# A minibinder for 2-dehydro-3-deoxygalactonokinase

A tryptophan on a β-strand, with nonpolar side chains and loops nearby, marked the site addressed on this target, a 2-dehydro-3-deoxygalactonokinase from Gammaproteobacteria. The structures and binding effects described here, however plausible, were computed and not measured.

Target sequence: MKIACLGWGSLIWKSGPLPVAGEWQTDGPSLPVEFSRVSDGGELATAICMNAPAVPVLWAWLDAETLSVACQALREREGIPEERCDGIGSLLIAGRPTGLLSEWAVERGIEAVIWTGLPPRSASLEGRVPTVDEAIVYLDSLSGEARQHARDYIGQVPEQIDTPYRRVIKDVLGW

Starting binder, 71 residues: HLSKRKKELVKLAFEIIDELVEEYPDISEEEVDRFKDQIHEYLGSELEADDIKQRFMYRVLMNKLETGAYQ

A model of the two together, with the target as the first chain:
Amino acid sequence: MKIACLGWGSLIWKSGPLPVAGEWQTDGPSLPVEFSRVSDGGELATAICMNAPAVPVLWAWLDAETLSVACQALREREGIPEERCDGIGSLLIAGRPTGLLSEWAVERGIEAVIWTGLPPRSASLEGRVPTVDEAIVYLDSLSGEARQHARDYIGQVPEQIDTPYRRVIKDVLGW
Amino acid sequence: HLSKRKKELVKLAFEIIDELVEEYPDISEEEVDRFKDQIHEYLGSELEADDIKQRFMYRVLMNKLETGAYQ
Repeated sequence: MKIACLGWGSLIWKSGPLPVAGEWQTDGPSLPVEFSRVSDGGELATAICMNAPAVPVLWAWLDAETLSVACQALREREGIPEERCDGIGSLLIAGRPTGLLSEWAVERGIEAVIWTGLPPRSASLEGRVPTVDEAIVYLDSLSGEARQHARDYIGQVPEQIDTPYRRVIKDVLGW
Repeated sequence: HLSKRKKELVKLAFEIIDELVEEYPDISEEEVDRFKDQIHEYLGSELEADDIKQRFMYRVLMNKLETGAYQ
């Protein structure tokens, strides 16, 4: 099975156990992504985000025979506990695909697509979308190694992930 | 005292979810049940109506992606 993974964050430079085959491609579908997840590591990570403008994400082929194997590898990379059902998204391309993601995949011979389904997170609440002001206050509160880590994360995200929060972060913090 | 407030917030959360299900009928009953189970995971957190709505709306978006309905 021809399986692709979408990327908009650290999967691109730190794939871990995800069996990425070759390079991340820059012609991914346009999806609503924003720097909206305060992670356990302290960085402000990208996530699929309601009401975010769509940006072209990246994608890569996976060396996985089945969708189940691919999803398991992504779960392991993301550290998603077995009891959690919703941390990984997947779409099996079948028959007569409709919608933006399916049409994008068919054009490239992709038979299944997976992605990280971790939601926005702020104030220790899974699913809570920070405002841009809250994101700036959070990042500005960081110091030392924690601040450098968060800055490095944002700087490593490919420039095509050009989001409203990223622009404000650059304007206000100089990142 | 926190136990009473948490019980009230969970009850409010389920009422909000019932209203949102009527607004977004495309989401499956299985996804709604999964979402309700997740609320119990946040028992140690401060839940607000906007937080519940934002997380529910995220599930609607993910369901559209996972079913090929995202336009």

That tryptophan, Trp115, lay against Met62, Leu65 and Glu66 of the binder's third helix. Earlier in the same helix, Tyr58 rested on the target's Ile48, Pro119 and Pro120, while Arg55 paired with the target's Asp86 close to the like charge of its Arg84. Beyond the helix, the binder's Tyr70 made a backbone hydrogen bond with the target's Leu100. Each design was made by swapping residues in the current lead, initially this starting binder.

## 1. D51E and L65Q

With D51E and L65Q, both in helix 3, the binder was far less likely to bind, by the model. Its Asp51 had only grazed the target's Leu125 and Arg128, whereas Leu65 had rested on Trp115. The variant could not be placed reliably. A polar amide may have been a poor partner for the indole ring, but the paired swaps left the cause uncertain.

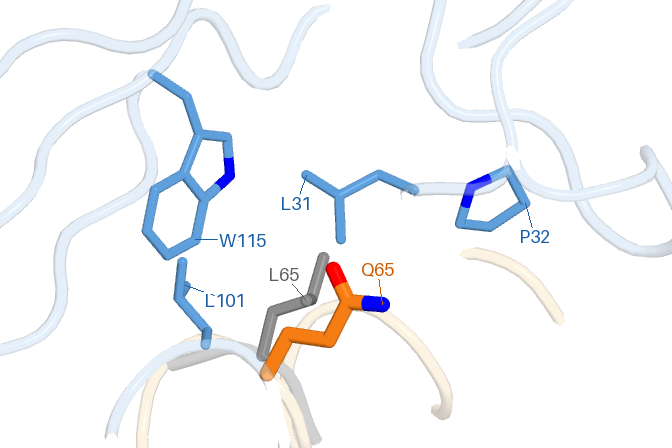
L65Q laid onto the earlier pose, with the old side chain gray, the new one orange, and target Leu31, Pro32, Leu101 and Trp115 blue. These views use one predicted model apiece and draw its polar contacts as dashes; the text follows the consensus of the predictions, so the two can differ.

## 2. E46A

The loop swap E46A left the predicted chance of binding about the same. Glu46 had no lasting contact with the target, and alanine merely brushed its Leu125. A backbone hydrogen bond appeared between binder Gly68 and target Gly99 without evident benefit, and the swap was not kept.

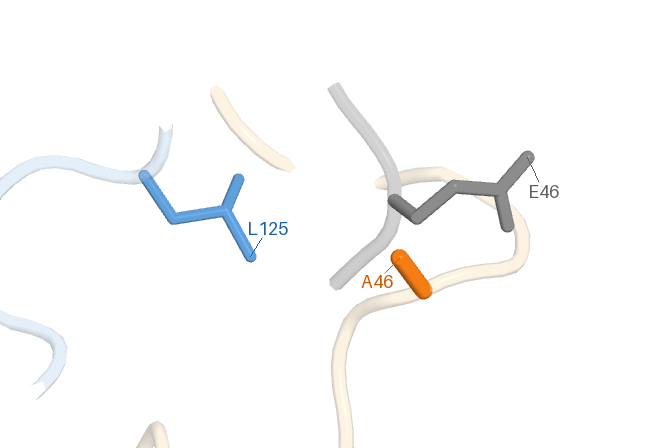
E46A beside the target's Leu125.

## 3. R59Q

R59Q, in helix 3, made binding neither more nor less likely to any clear degree, by the model. Arg59 had only skimmed the target's Asp86, and glutamine found no steady partner. There seemed to be little to lose in this pose, and the current lead stood.

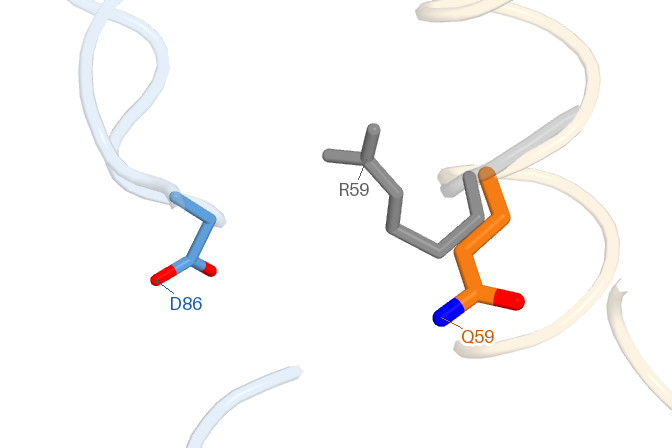
R59Q near the target's Asp86.

## 4. L65Y

The model judged the L65Y design far less likely to bind. Leucine had lain against the target's Trp115, but with tyrosine no dependable pose emerged. Although aromatic rings can stack on tryptophan, this space probably could not accommodate the larger ring and its hydroxyl.

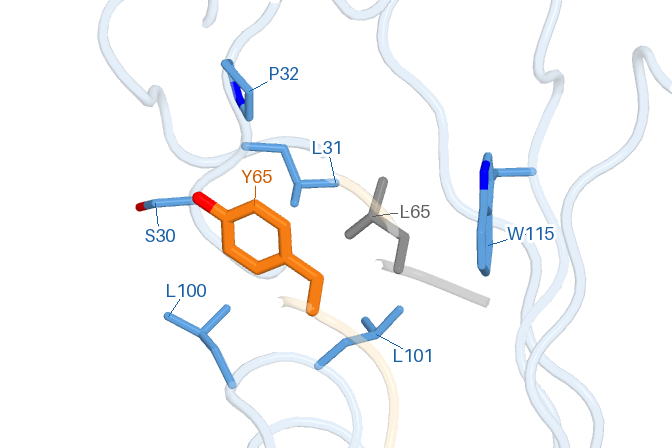
L65Y among the target's Leu31, Pro32, Leu100, Leu101 and Trp115.

## 5. Q54D

After Q54D in helix 3, binding was predicted to be about as likely as before. Like glutamine, aspartate touched the target's Val129 and hydrogen-bonded to its backbone. Either polar side chain apparently served, and the current lead retained Gln54.

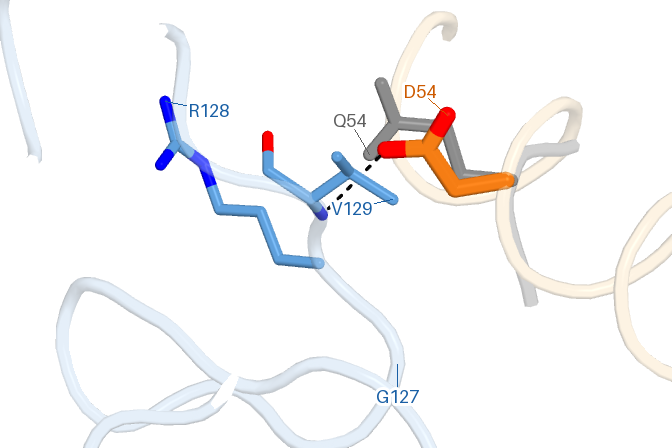
Q54D alongside the target's Gly127, Arg128 and Val129.

## 6. E66L

Swapping in leucine with E66L made binding far less likely, by the model. Glu66 had lain across the target's Gly89 and Trp115, while the variant had no trustworthy placement. Despite the neighboring ring, this position may have needed a flexible chain with a water-compatible tip, which leucine lacks.

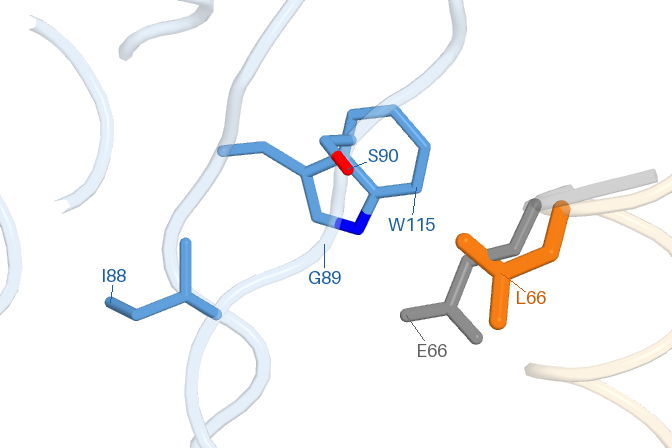
E66L facing the target's Ile88, Gly89, Ser90 and Trp115.

## 7. E66K

The charge reversal E66K gave a design more likely to bind, by the model, and it became the current lead. Lysine kept the contacts with the target's Gly89 and Trp115. Elsewhere, binder Phe14 came against target Glu126, and binder Met62 against target Gly117. Lysine's long hydrocarbon stem plausibly covered the strand surface while leaving its charge in water.

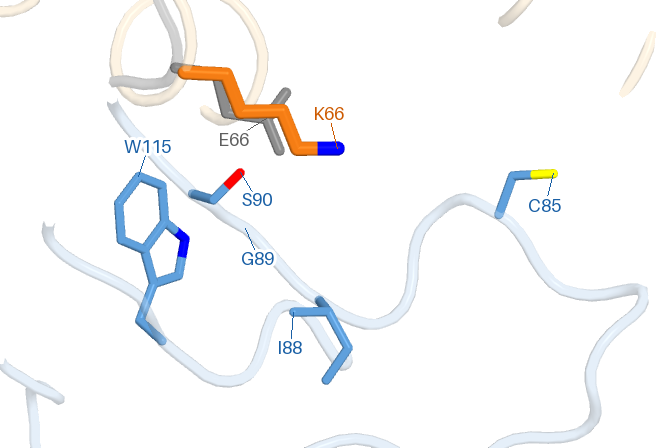
E66K with the target's Cys85, Ile88, Gly89, Ser90 and Trp115.

## 8. F14Y

F14Y added a hydroxyl in helix 1, and the modelled likelihood of binding fell steeply. Phenylalanine had touched the target's Glu126, but tyrosine held no steady contact, and the salt bridge from binder Arg55 to target Asp86 disappeared. In this sequence, the hydroxyl seemed to disturb the fit beyond its own position. The swap was dropped.

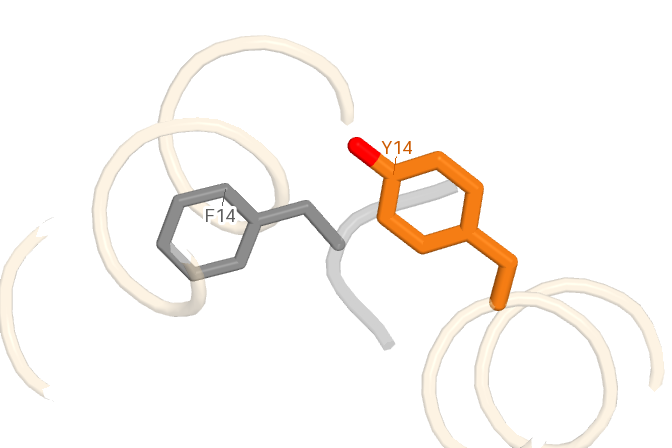
F14Y with the old binder laid onto the new pose and no target residue near enough to draw.

## 9. K66N

With K66N, the binder was less likely to bind than the current lead, by the model. Asparagine hydrogen-bonded to the backbone of the target's Ser90 but gave up the packing against Gly89 and Trp115. Binder Arg55 traded its salt bridge for a hydrogen bond to the target's Glu126 backbone, and the contacts that had arrived with Lys66 vanished. The shorter side chain probably covered too little surface.

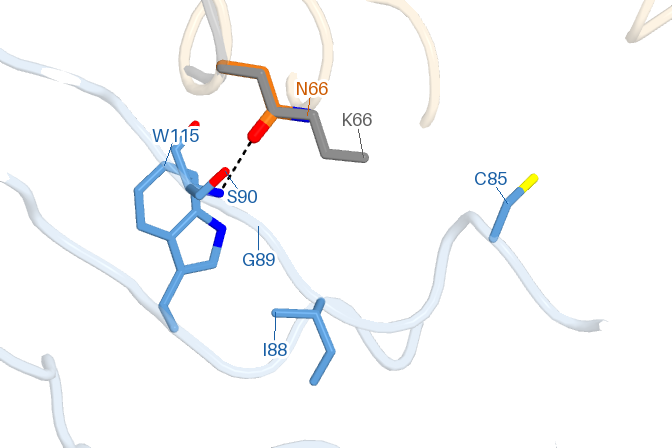
K66N near the target's Gly89, Ser90 and Trp115.

## 10. L65V

Binding became far less likely with L65V, according to the model. Where leucine had met the target's Trp115, valine yielded no reliable complex. Valine is nonpolar too, but it is shorter and less suited to a helix. Together with the tyrosine result, this suggested that leucine's particular size and shape mattered.

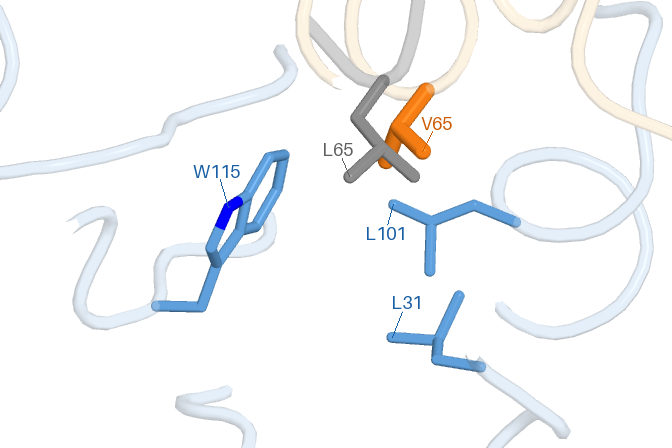
L65V beside the target's Leu31, Leu101 and Trp115.

## 11. R55M

R55M removed a charge from helix 3 and made the design more likely to bind, by the model. Methionine stayed against the target's Gly127, while the salt bridge to its Asp86 passed from binder Arg55 to Arg59, a helical turn away. Binder Leu61 also reached target Pro32. Dividing packing and charge pairing between separate residues may have suited this surface. The design became the current lead.

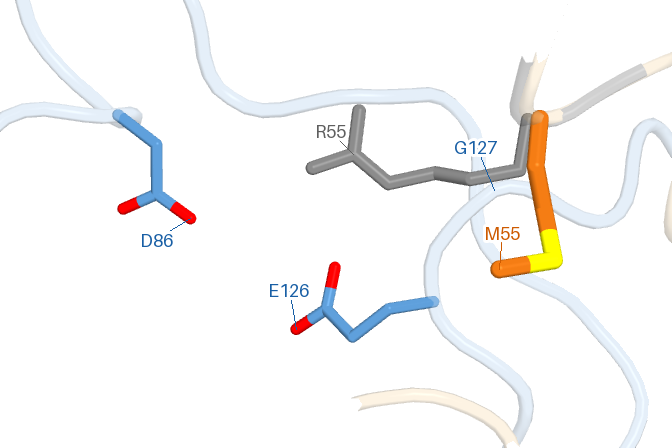
R55M with the target's Asp86, Glu126 and Gly127.

## 12. R59Y and K66G

Together, R59Y and K66G lowered the predicted likelihood of binding. Tyr59 offered the target's Asp86 a hydrogen bond in place of a salt bridge, and Gly66 scarcely reached its Ser90, Leu91 and Trp115. The lost charge pair, the lost lysine packing or glycine's tendency to loosen a helix could each have contributed.

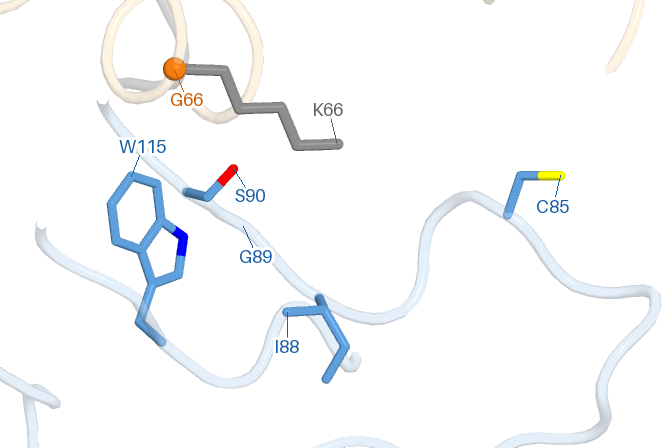
K66G opposite the target's Gly89, Ser90 and Trp115.

## 13. F14Y and R59K

The design combining F14Y and R59K was more likely to bind, by the model, and took over as the current lead. Tyr14 stayed against the target's Glu126 and added a hydrogen bond to its backbone. Lys59 preserved the salt bridge with target Asp86, although binder Leu61 left target Pro32.

F14Y had been strongly disfavored in design 8, so its effect appeared to depend on its surroundings, which now included Met55 and Lys59. Neither new swap could be credited alone.

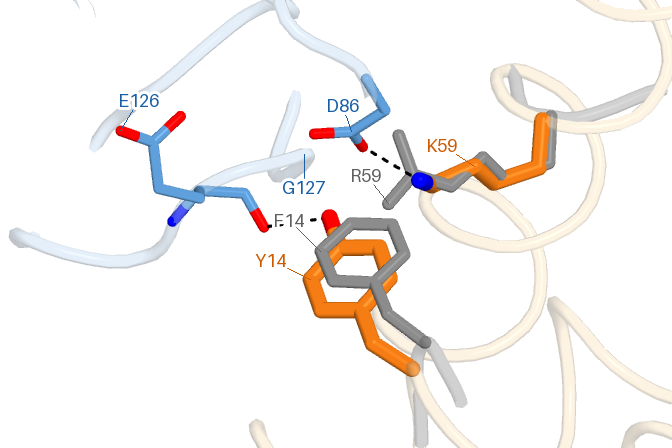
F14Y and R59K around the target's Asp86, Glu126 and Gly127.

## 14. Q54N and M55S

Q54N and M55S shortened neighboring side chains, leaving the binder far less likely to bind in the prediction. Asn54 still touched the target's Val129, but its hydrogen bond went to target Asn51 instead. Ser55 remained against target Gly127. Binder Leu61 regained target Pro32, while binder Leu2 and Val10 both lost target Leu125, and Leu2 also lost Ser124. A looser hold on that target loop was a plausible cause, though neither swap was tested separately.

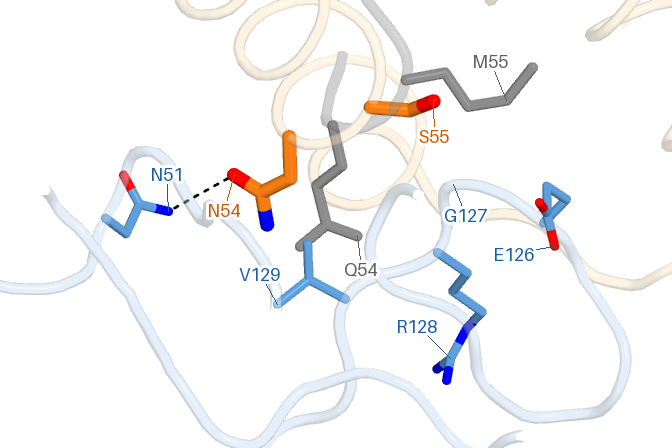
Q54N and M55S with the target's Asn51 and Glu126 through Val129.

## 15. V10F and M55F

The model rated V10F in helix 1, paired with M55F, as less likely to bind. The phenylalanines met the same target residues as their predecessors, Leu125 and Gly127 respectively, while binder Asp51 lost its packing against Leu125. The rings may have crowded the loop, but the contacts did not show which was responsible.

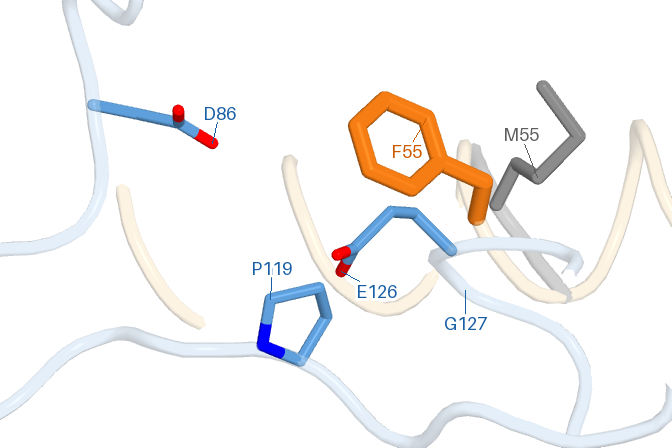
M55F amid the target's Asp86, Pro119, Glu126 and Gly127.

## 16. L2M and Y58N

L2M near the binder's N-terminus and Y58N in helix 3 made binding less likely, by the model. Met2 let go of the target's Ser124 and Leu125. Tyr58 had spanned target Ile48, Pro119 and Pro120 and bonded to the Gly117 backbone; asparagine instead touched target Met50 and bonded to the Ile48 and Met50 backbones.

Binder Arg34, Gln38 and Tyr42 gained contacts as Val10 and Tyr14 lost theirs, suggesting a shifted pose. The new interactions apparently did not repay the combined losses, and neither swap was kept.

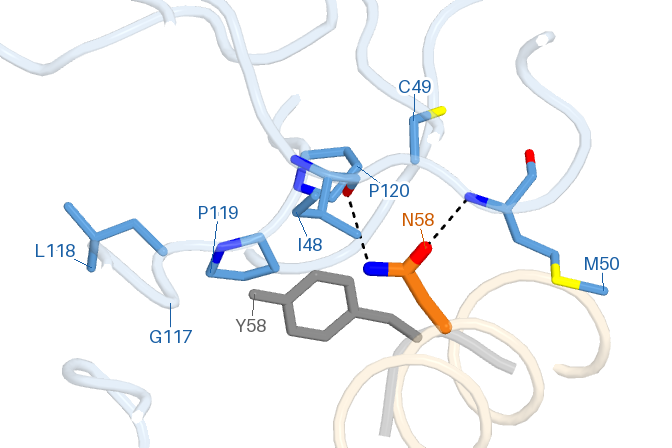
Y58N with the target's Ile48, Met50, Gly117, Pro119 and Pro120.

## The final lead and what the predictions favored

Design 13 was the best overall. It carried F14Y, R55M, R59K and E66K and was far more likely to bind than the starting binder, by the model.

Final sequence: HLSKRKKELVKLAYEIIDELVEEYPDISEEEVDRFKDQIHEYLGSELEADDIKQMFMYKVLMNKLKTGAYQ

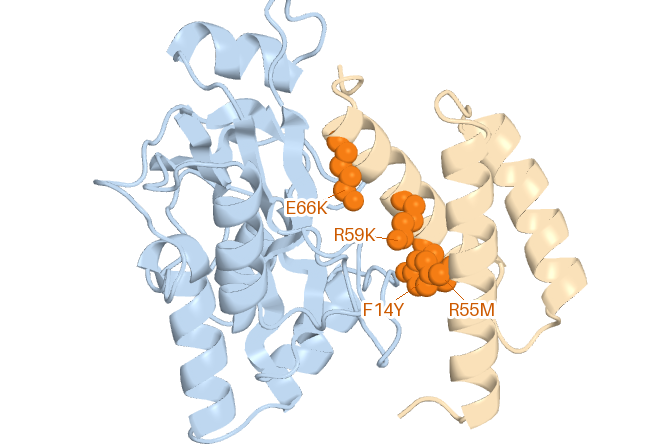
The final complex, with the target pale blue, the binder pale orange and the side chains that differ from the start as orange spheres.

Helix 3 carried most of the predicted interface. Against the target's Trp115, the predictions favored leucine at binder position 65 and a long, flexible, charged residue at 66, with lysine the best tried. Binder Met57, Tyr58, Leu61 and Met62 covered the nonpolar patch around target Ile48 and Met50, and binder Tyr70 lay on target Leu31 and Leu100, though none of these was varied alone.

Toward the target's loops, the favored arrangement was a hydrogen-bonding side chain at binder position 54 for the Val129 backbone, methionine at 55 over Gly127, and a positive charge at 59 for Asp86. Binder Leu2, Val10 and Leu47 gathered around target Leu125, and binder Asp51 paired with target Arg128. Tyrosine at 14 was favored only in the company of Met55 and Lys59.

The predictions argued against tyrosine or valine at 65 and against leucine or asparagine at 66. Less certainly, because the swaps came in pairs, they also discouraged a polar residue at 65, a much smaller or bulkier one at 55, and giving up the ring at 58 or the salt bridge to the target's Asp86.